Researcher: The target is the Transcriptional coactivator p15 (PC4) C-terminal domain-containing protein from an unclassified Elusimicrobiota, possibly one domain of it.

Target sequence: MNSTLVDKVVKNKLEEIWVSALRNNLVDIRIYFYFPNQPEPKPTKKGIWISFKHIPKLIQAFEKLIANPEALVDVELKSDKKSQLRTYSAKYDNKNLVHIRQFYLKAGEFAPGRGIAFPLDVLPRMIEALKKAAPLDGKV

Starting nanobody, numbered straight along the chain rather than by an antibody scheme: QVQLQESGGGLVQAGGSLRLSCAASGSIRNAKWVGWYRQAPGKQREFVAISAGDLILYAGSVKGRFTISRDNAKNTVYLQMNSLEPEDTAVYYCNVYISGRLYWGQGTQVTVSA

Folding the sequences together gives this model.
């Protein structure tokens, strides 16, 4: 697949979030995992493709969250009759997690689908990674 | 457990400078971020600057005028504020993100007179 790696964001000891510009005006945001004795991490199923046109609103949502990191944020980036693309914060145990996730209609209710989650402390680097990606719209 | 105490606030005329300090009761070497926020009267608290490893973010309103830094040996975070404007008047708070938790200081008042 033709792609341009934009940035790598450390999530933890074994995981990075890679932000890549893809053809067809998509951004891939995906967790990569380090296996023992391997110099390069491999992509995982935890990821999402987002149209470039939604990246500015995603950045805005993250900037709103960084401005008030203890508030809950829930922003619908895109929706149609059967699906919603959302970014939101949620508390789990003693951690604030930030999600980018597709929801889809199932049995009359929207249920979570593919996406990623990362701790709040990763958010500053995600903002910068997305700001690096935004100007590449139409250039891959 | 980390306790934070800001100092260095005060009254200053427009165009002037102040340096804020934020002393931490324990090591901040492993903080995932250190930051400054501010709250003006009648307004919500807003972010001013965050240092996360080698990445530094500034609010647009202070970029080029304010500089965040830290000294891990002294467990202290700094905010150098230059070219101050009356709109910078606020209570300034430091925070640190350590071990999955945010810790906040008590705040220091900065007042910029015309």
């Amino acid at each position: 697949m033709n792609s341009t790696l934009v940035d790598k964001v450390v999530k933890n000891k074994l995981e990075e979030i890679w932000v890549s510009a893809l053809r067809n005006n998509l951004v891939d945001i995906r967790i990569y995992f380090y296996f023992p004795n391997q110099p390069e991490p491999k992509p995982t199923k935890k990821g999402i493709w987002i149209s470039f046109k939604h990246i500015p609103k995603l950045i805005q949502a993250f900037e709103k969250l960084i401005a008030n990191p203890e508030a809950l944020v829930d922003v619908e980036l895109k929706s149609d009759k059967k699906s919603q693309l959302r970014t939101y914060s949620a508390k789990y145990d003693n951690k604030n997690l930030v999600h980018i996730r597709q929801f889809y209609l199932k049995a009359g209710e929207f249920a979570p689908g593919r996406g990623i989650a990362f701790p709040l402390d990763v958010l500053p680097r995600m903002i910068e990674a997305l700001k690096k990606a935004a100007p590449l719209d139409g250039k891959v | 457990q980390v306790q934070l105490q800001e100092s260095g606030g005060g009254l200053v005329q427009a165009g002037g400078s102040l340096r804020l300090s934020c002393a931490a009761s324990g090591s901040i070497r492993n903080a995932k971020w250190v930051g400054w926020y501010r709250q003006a009267p009648g307004k919500q608290r807003e972010f001013v600057a965050i240092s996360a490893g080698d990445l530094i973010l500034y609010a647009g309103s202070v970029k080029g005028r304010f500089t965040i830094s830290r000294d891990n040996a002294k467990n202290t975070v700094y905010l150098q504020m230059n070219s101050l404007e009356p709109e910078d008047t606020a209570v300034y708070y430091c925070n640190v993100y350590i071990s999955g938790r945010l810790y906040w200081g008590q705040g220091t008042q900065v007042t910029v007179s015309a």

The structures and binding changes discussed here are computed by a model; none of them has been measured. The starting nanobody is the best design so far. If it acquires the mutation R101M, in CDR3, which way does binding move?

Modeller: Probably nowhere; predicted binding stays flat. The binder's R101 has no steady contact with the target in this model, and neither does M101. Swapping a charged side chain for a greasy one probably matters little where neither settles against the target. The best design so far keeps R101.

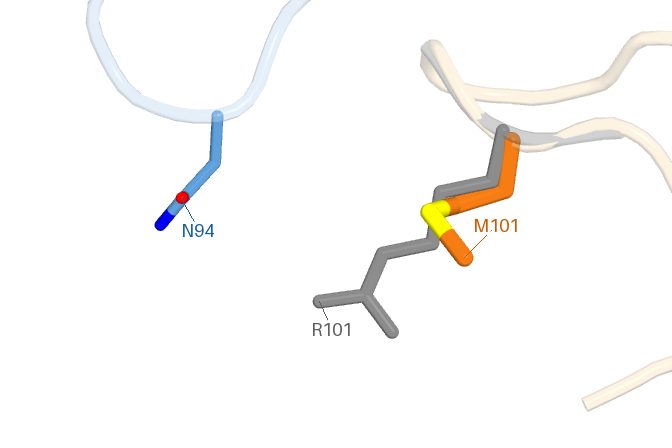
Close-up of R101M near the target's N94, with the old side chain gray, the new one orange and the target blue. Throughout, dashed lines are the polar contacts of just the one model drawn; a bond that most other predictions lack is treated as absent in the text.

Researcher: Next is D54L, in CDR2. Do you keep that candidate or drop it?

Modeller: Drop it; predicted binding suffers. The binder's D54 forms a salt bridge with the target's R125, pairing negative with positive. Leucine carries no charge, so it cannot replace that pairing, which is a likely reason for the loss. The model also finds no placement for L54 that it trusts. D54 stays.

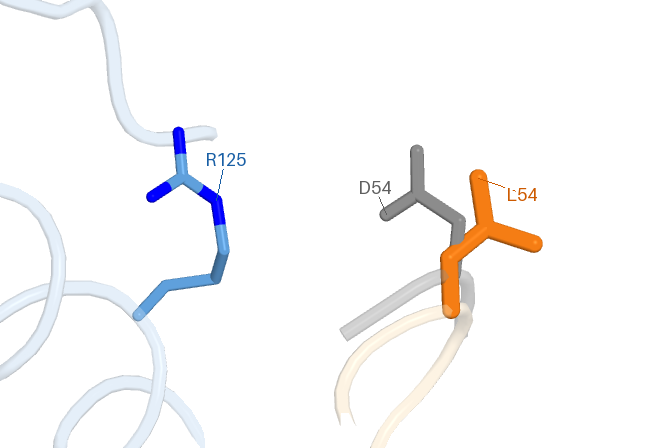
Close-up of D54L beside the target's R125.

Researcher: Does L57I, also in CDR2, disrupt binding to the target?

Modeller: No, predicted binding looks undisturbed. The binder's L57 rests against the target's P124 and E128, while I57 keeps only the P124 contact. Both side chains are greasy and similar in size, which probably explains why the exchange costs so little. With no gain to carry forward, L57 stays.

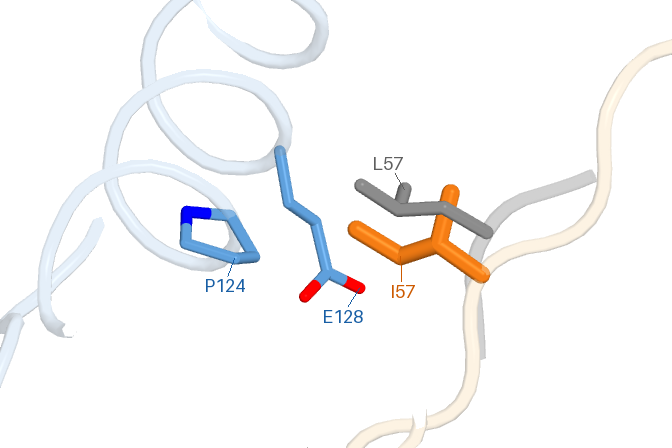
Close-up of L57I beside the target's P124 and E128.

Researcher: Suppose the best design so far takes on K32H, in CDR1. Which direction does binding go?

Modeller: Neither, most likely; the prediction is about level. The binder's K32 lies against the target's D121, and H32 does the same. Histidine is polar and can sit beside an acidic residue, so the swap is plausibly tolerated. It brings no new contact, and K32 remains.

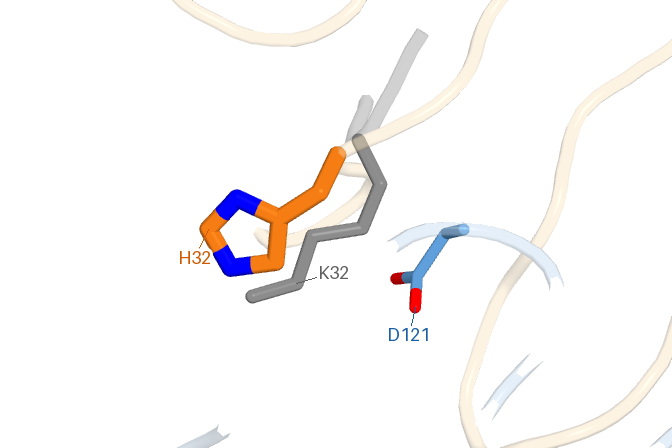
Close-up of K32H beside the target's D121.

Researcher: At the same position, K32E. Keep it or drop it?

Modeller: Drop it; predicted binding falls sharply. The starting K32 sits against the target's D121, which is negatively charged. Glutamate is negative too, so repulsion between like charges is the likely problem. The model gives no trustworthy placement for E32, so its exact position can't be read. K32 stays.

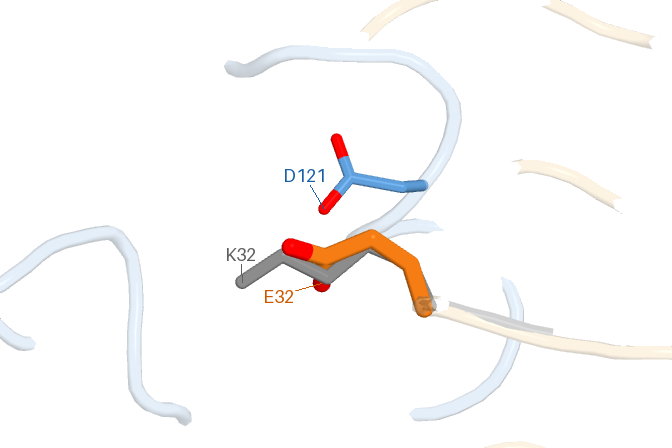
K32E laid onto the earlier design's pose, beside the target's D121.

Researcher: Does I50H, in CDR2, disrupt binding?

Modeller: Yes, and the predicted loss is large. The binder's I50 nestles against the target's I66 and P124, a greasy contact on both sides. Histidine is more polar and probably suits those neighbours poorly. Its position in the model is too uncertain to say what it touches instead. I50 stays.

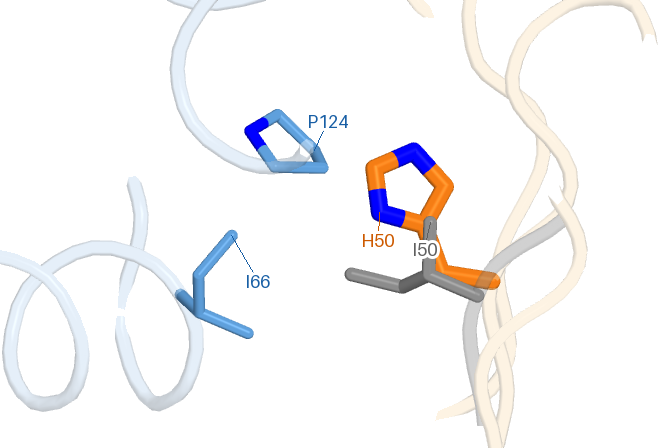
Close-up of I50H beside the target's I66 and P124.

Researcher: Back to CDR3 with R101S. If the best design so far carries it, does binding move up or down?

Modeller: Neither; predicted binding hardly changes. As with R101M, there is no steady target contact before or after the mutation. A small polar side chain does no better or worse here than a long greasy one, which fits a position that isn't yet engaged with the target. R101 stays.

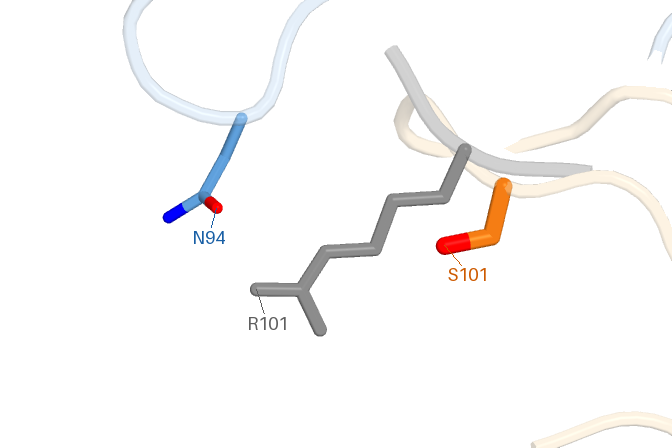
Close-up of R101S near the target's N94.

Researcher: Now K32R, in CDR1. Is that candidate one to keep or to drop?

Modeller: Keep it; predicted binding improves by a large margin. K32 only lies against the target's D121. R32 keeps that contact, adds a salt bridge with D121, and its side chain also hydrogen-bonds to the backbone of the target's V10 and K11. Arginine is positive and can make several hydrogen bonds at once, which probably explains the gain. The best design so far now carries K32R.

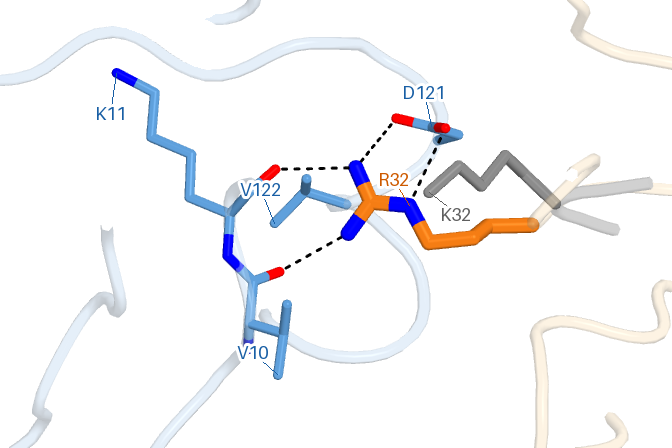
Close-up of K32R beside the target's V10, K11, D121 and V122.

Researcher: With R32 in place, does G100Q, in CDR3, disrupt binding to the target?

Modeller: Yes, severely, by the prediction. The binder's G100 shares a backbone-to-backbone hydrogen bond with the target's N96. Q100 loses it and lies against K95 instead. Elsewhere R32 gives up its bond to the backbone of V10, although A52 gains a backbone hydrogen bond to R125. The likely trouble is size: glycine has no side chain, and glutamine's is long. G100 stays.

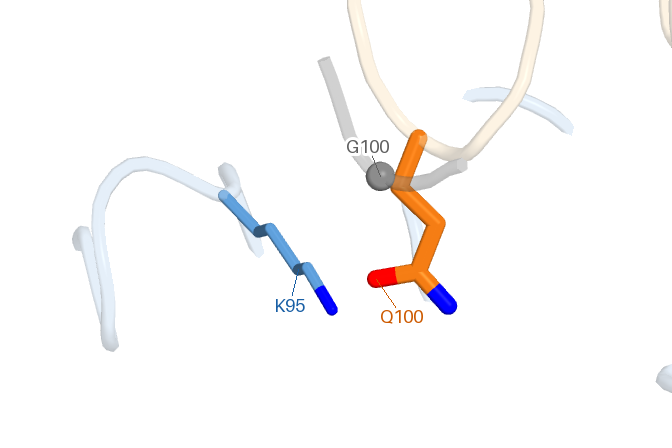
Close-up of G100Q beside the target's K95.

Researcher: Consider D54Y, in CDR2, on the best design so far. Which way does binding move?

Modeller: Downward, most likely. That isn't obvious from the contacts: in this model D54 makes only light contact with the target's R125, whereas Y54 lies against R125 and hydrogen-bonds to it. More contact, yet a worse prediction. One possible reason is that tyrosine, like leucine before it, lacks the negative charge that suits R125. D54 stays.

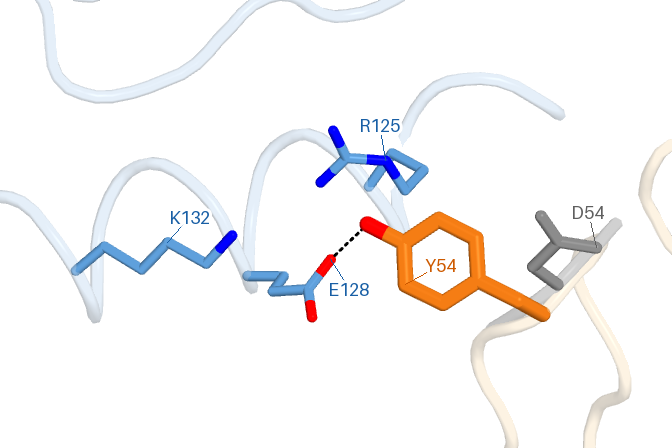
Close-up of D54Y beside the target's R125, E128 and K132.

Researcher: R29A, in CDR1: keep or drop?

Modeller: Keep it; binding is predicted to improve. Neither R29 nor A29 has a steady contact with the target, so the contacts don't explain the gain, and I'd leave the cause open. The best design so far now carries R29A along with K32R.

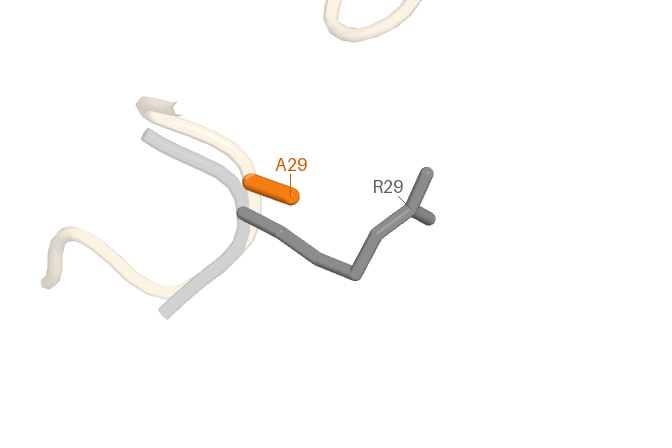
Close-up of R29A, with no target residue close enough to be drawn.

Researcher: Does Y97N, in CDR3, disrupt binding?

Modeller: No, it is predicted to strengthen it. The binder's Y97 lies against the target's L120 and D121; N97 keeps only D121. Around it, S99 gains a backbone hydrogen bond to D121, G100 a backbone-to-backbone one with N96, and F47 a contact with A67. In exchange, L57 loses P124 and W104 loses its packing against E70. A smaller, polar side chain may let CDR3 settle closer, though that is only an inference. Y97N joins K32R and R29A in the best design so far.

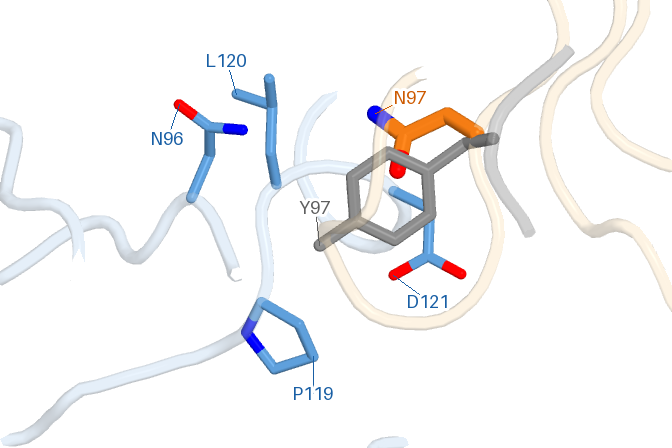
Close-up of Y97N beside the target's N96, P119, L120 and D121.

Researcher: If this design acquires L55F, in CDR2, where does binding head?

Modeller: Downward, and far, in the prediction. The binder's L55 touches the target's P124, R125 and E128; F55 holds on to R125 and E128 but loses P124. Two salt bridges vanish as well, D54 with R125 and R101 with D93. Phenylalanine is greasy too, so its larger, rigid ring is the likelier culprit. L55 stays.

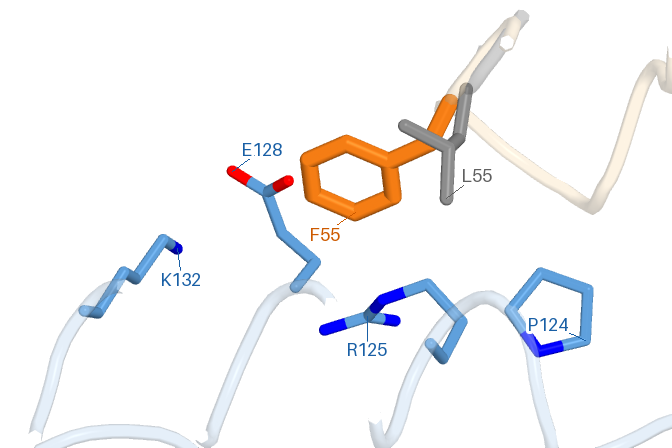
Close-up of L55F beside the target's P124, R125, E128 and K132.

Researcher: L102S, in CDR3. Do you keep it?

Modeller: No, drop it; predicted binding suffers badly. The binder's L102 packs against the target's P69, E70 and L120, while S102 only grazes P69 and E70. Also gone are F47's contact with A67, G100's backbone hydrogen bond to N96, and the bond from R101's side chain to the backbone of D93. Serine is probably too small and polar to fill leucine's place. L102 stays.

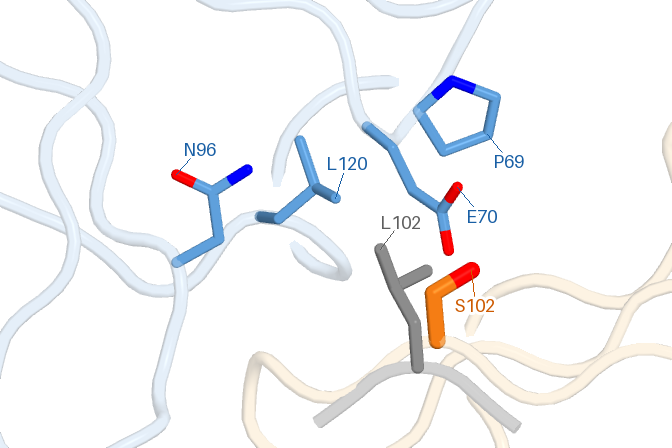
Close-up of L102S beside the target's P69, E70, N96 and L120.

Researcher: Does G100A, again in CDR3, disturb binding?

Modeller: Yes, heavily, according to the prediction. A100 keeps the backbone hydrogen bonding with the target's N96 and even adds contacts with K95 and P119. But S99 loses its backbone hydrogen bond to D121, and F47 loses A67. Alanine is only slightly larger than glycine, so there seems to be little room for any side chain here, in line with G100Q. G100 stays.

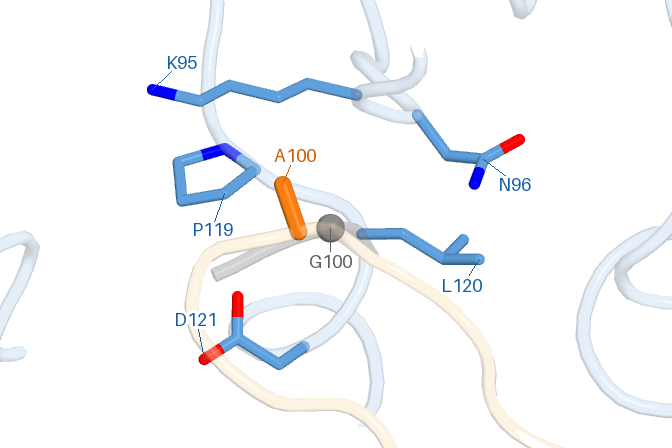
Close-up of G100A beside the target's K95, N96, P119, L120 and D121.

Researcher: Take R32W, in CDR1, on the best design so far. Up or down?

Modeller: Down, by a large predicted margin. R32 holds a salt bridge with the target's D121 and hydrogen bonds to the backbone of V10 and K11. Tryptophan has no positive charge to offer D121, which probably accounts for much of the loss. The model doesn't place W32 with any confidence. R32 stays.

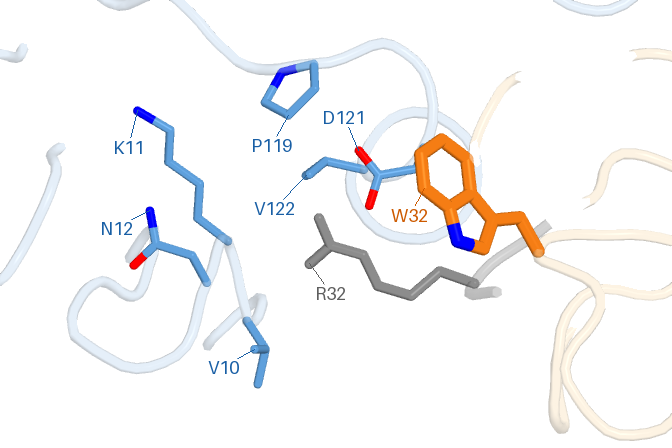
Close-up of R32W beside the target's V10, K11, N12, P119, D121 and V122.

Researcher: And L57S, in CDR2: keep or drop?

Modeller: Drop it; binding is predicted to weaken. L57 now makes only slight contact with the target's P124 and E128, and S57 makes none that lasts. The binder's I50 also loses its contact with I66. Serine is small and polar, so it probably gives up what little greasy contact leucine provides. L57 stays.

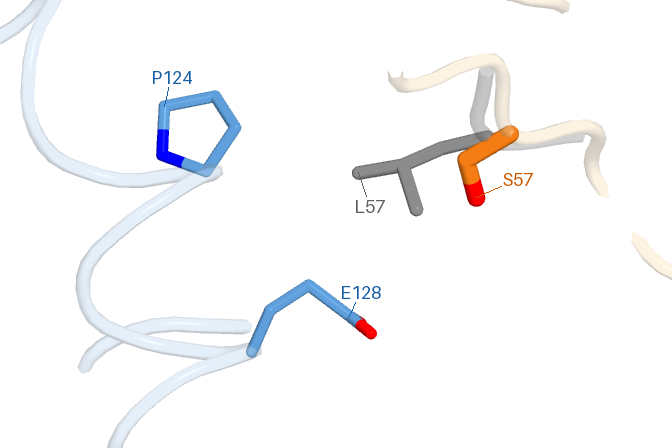
Close-up of L57S beside the target's P124 and E128.

Researcher: That was the last candidate. Which design is best overall?

Modeller: The one carrying K32R, R29A and Y97N, predicted to bind far better than the starting nanobody.

Best design overall: QVQLQESGGGLVQAGGSLRLSCAASGSIANARWVGWYRQAPGKQREFVAISAGDLILYAGSVKGRFTISRDNAKNTVYLQMNSLEPEDTAVYYCNVNISGRLYWGQGTQVTVSA

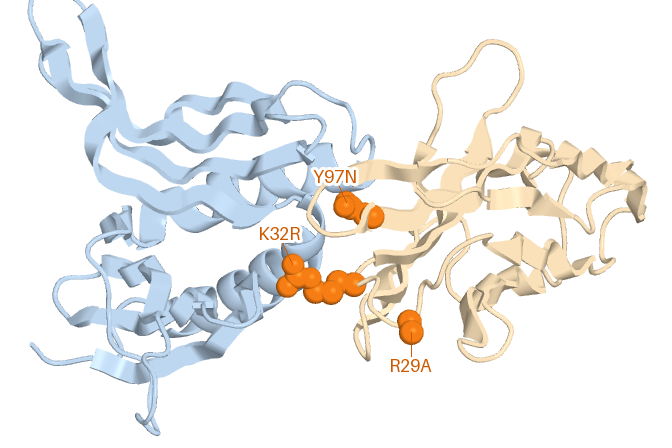
The whole final complex, with the target pale blue, the binder pale orange and the side chains that differ from the start shown as orange spheres.

Researcher: So what does this target want from a binder?

Modeller: The predictions favor a greasy centre with well-matched charges around it. On the target, I66, P69, L120 and P124 form much of the greasy surface. The binder meets it with W33, F47, I50, L55 and L102. Of those, the trials support isoleucine over histidine at 50, leucine over phenylalanine at 55 and leucine over serine at 102; W33 and F47 were never varied. Position 57 accepts leucine or isoleucine, but not serine.

For charge, the clearest lesson is position 32. Arginine is favored beside D121, lysine and histidine are weaker, and glutamate and tryptophan are best avoided. Position 54 wants aspartate facing R125, since leucine and tyrosine both do worse.

In CDR3, keep glycine at 100, where even alanine is costly, and asparagine at 97 rather than tyrosine. Alanine is favored over arginine at 29, for reasons the contacts don't show. R101 deserves caution: replacing it made no difference in the starting design, but in the final model it forms a salt bridge with D93, and no replacement has been tried since.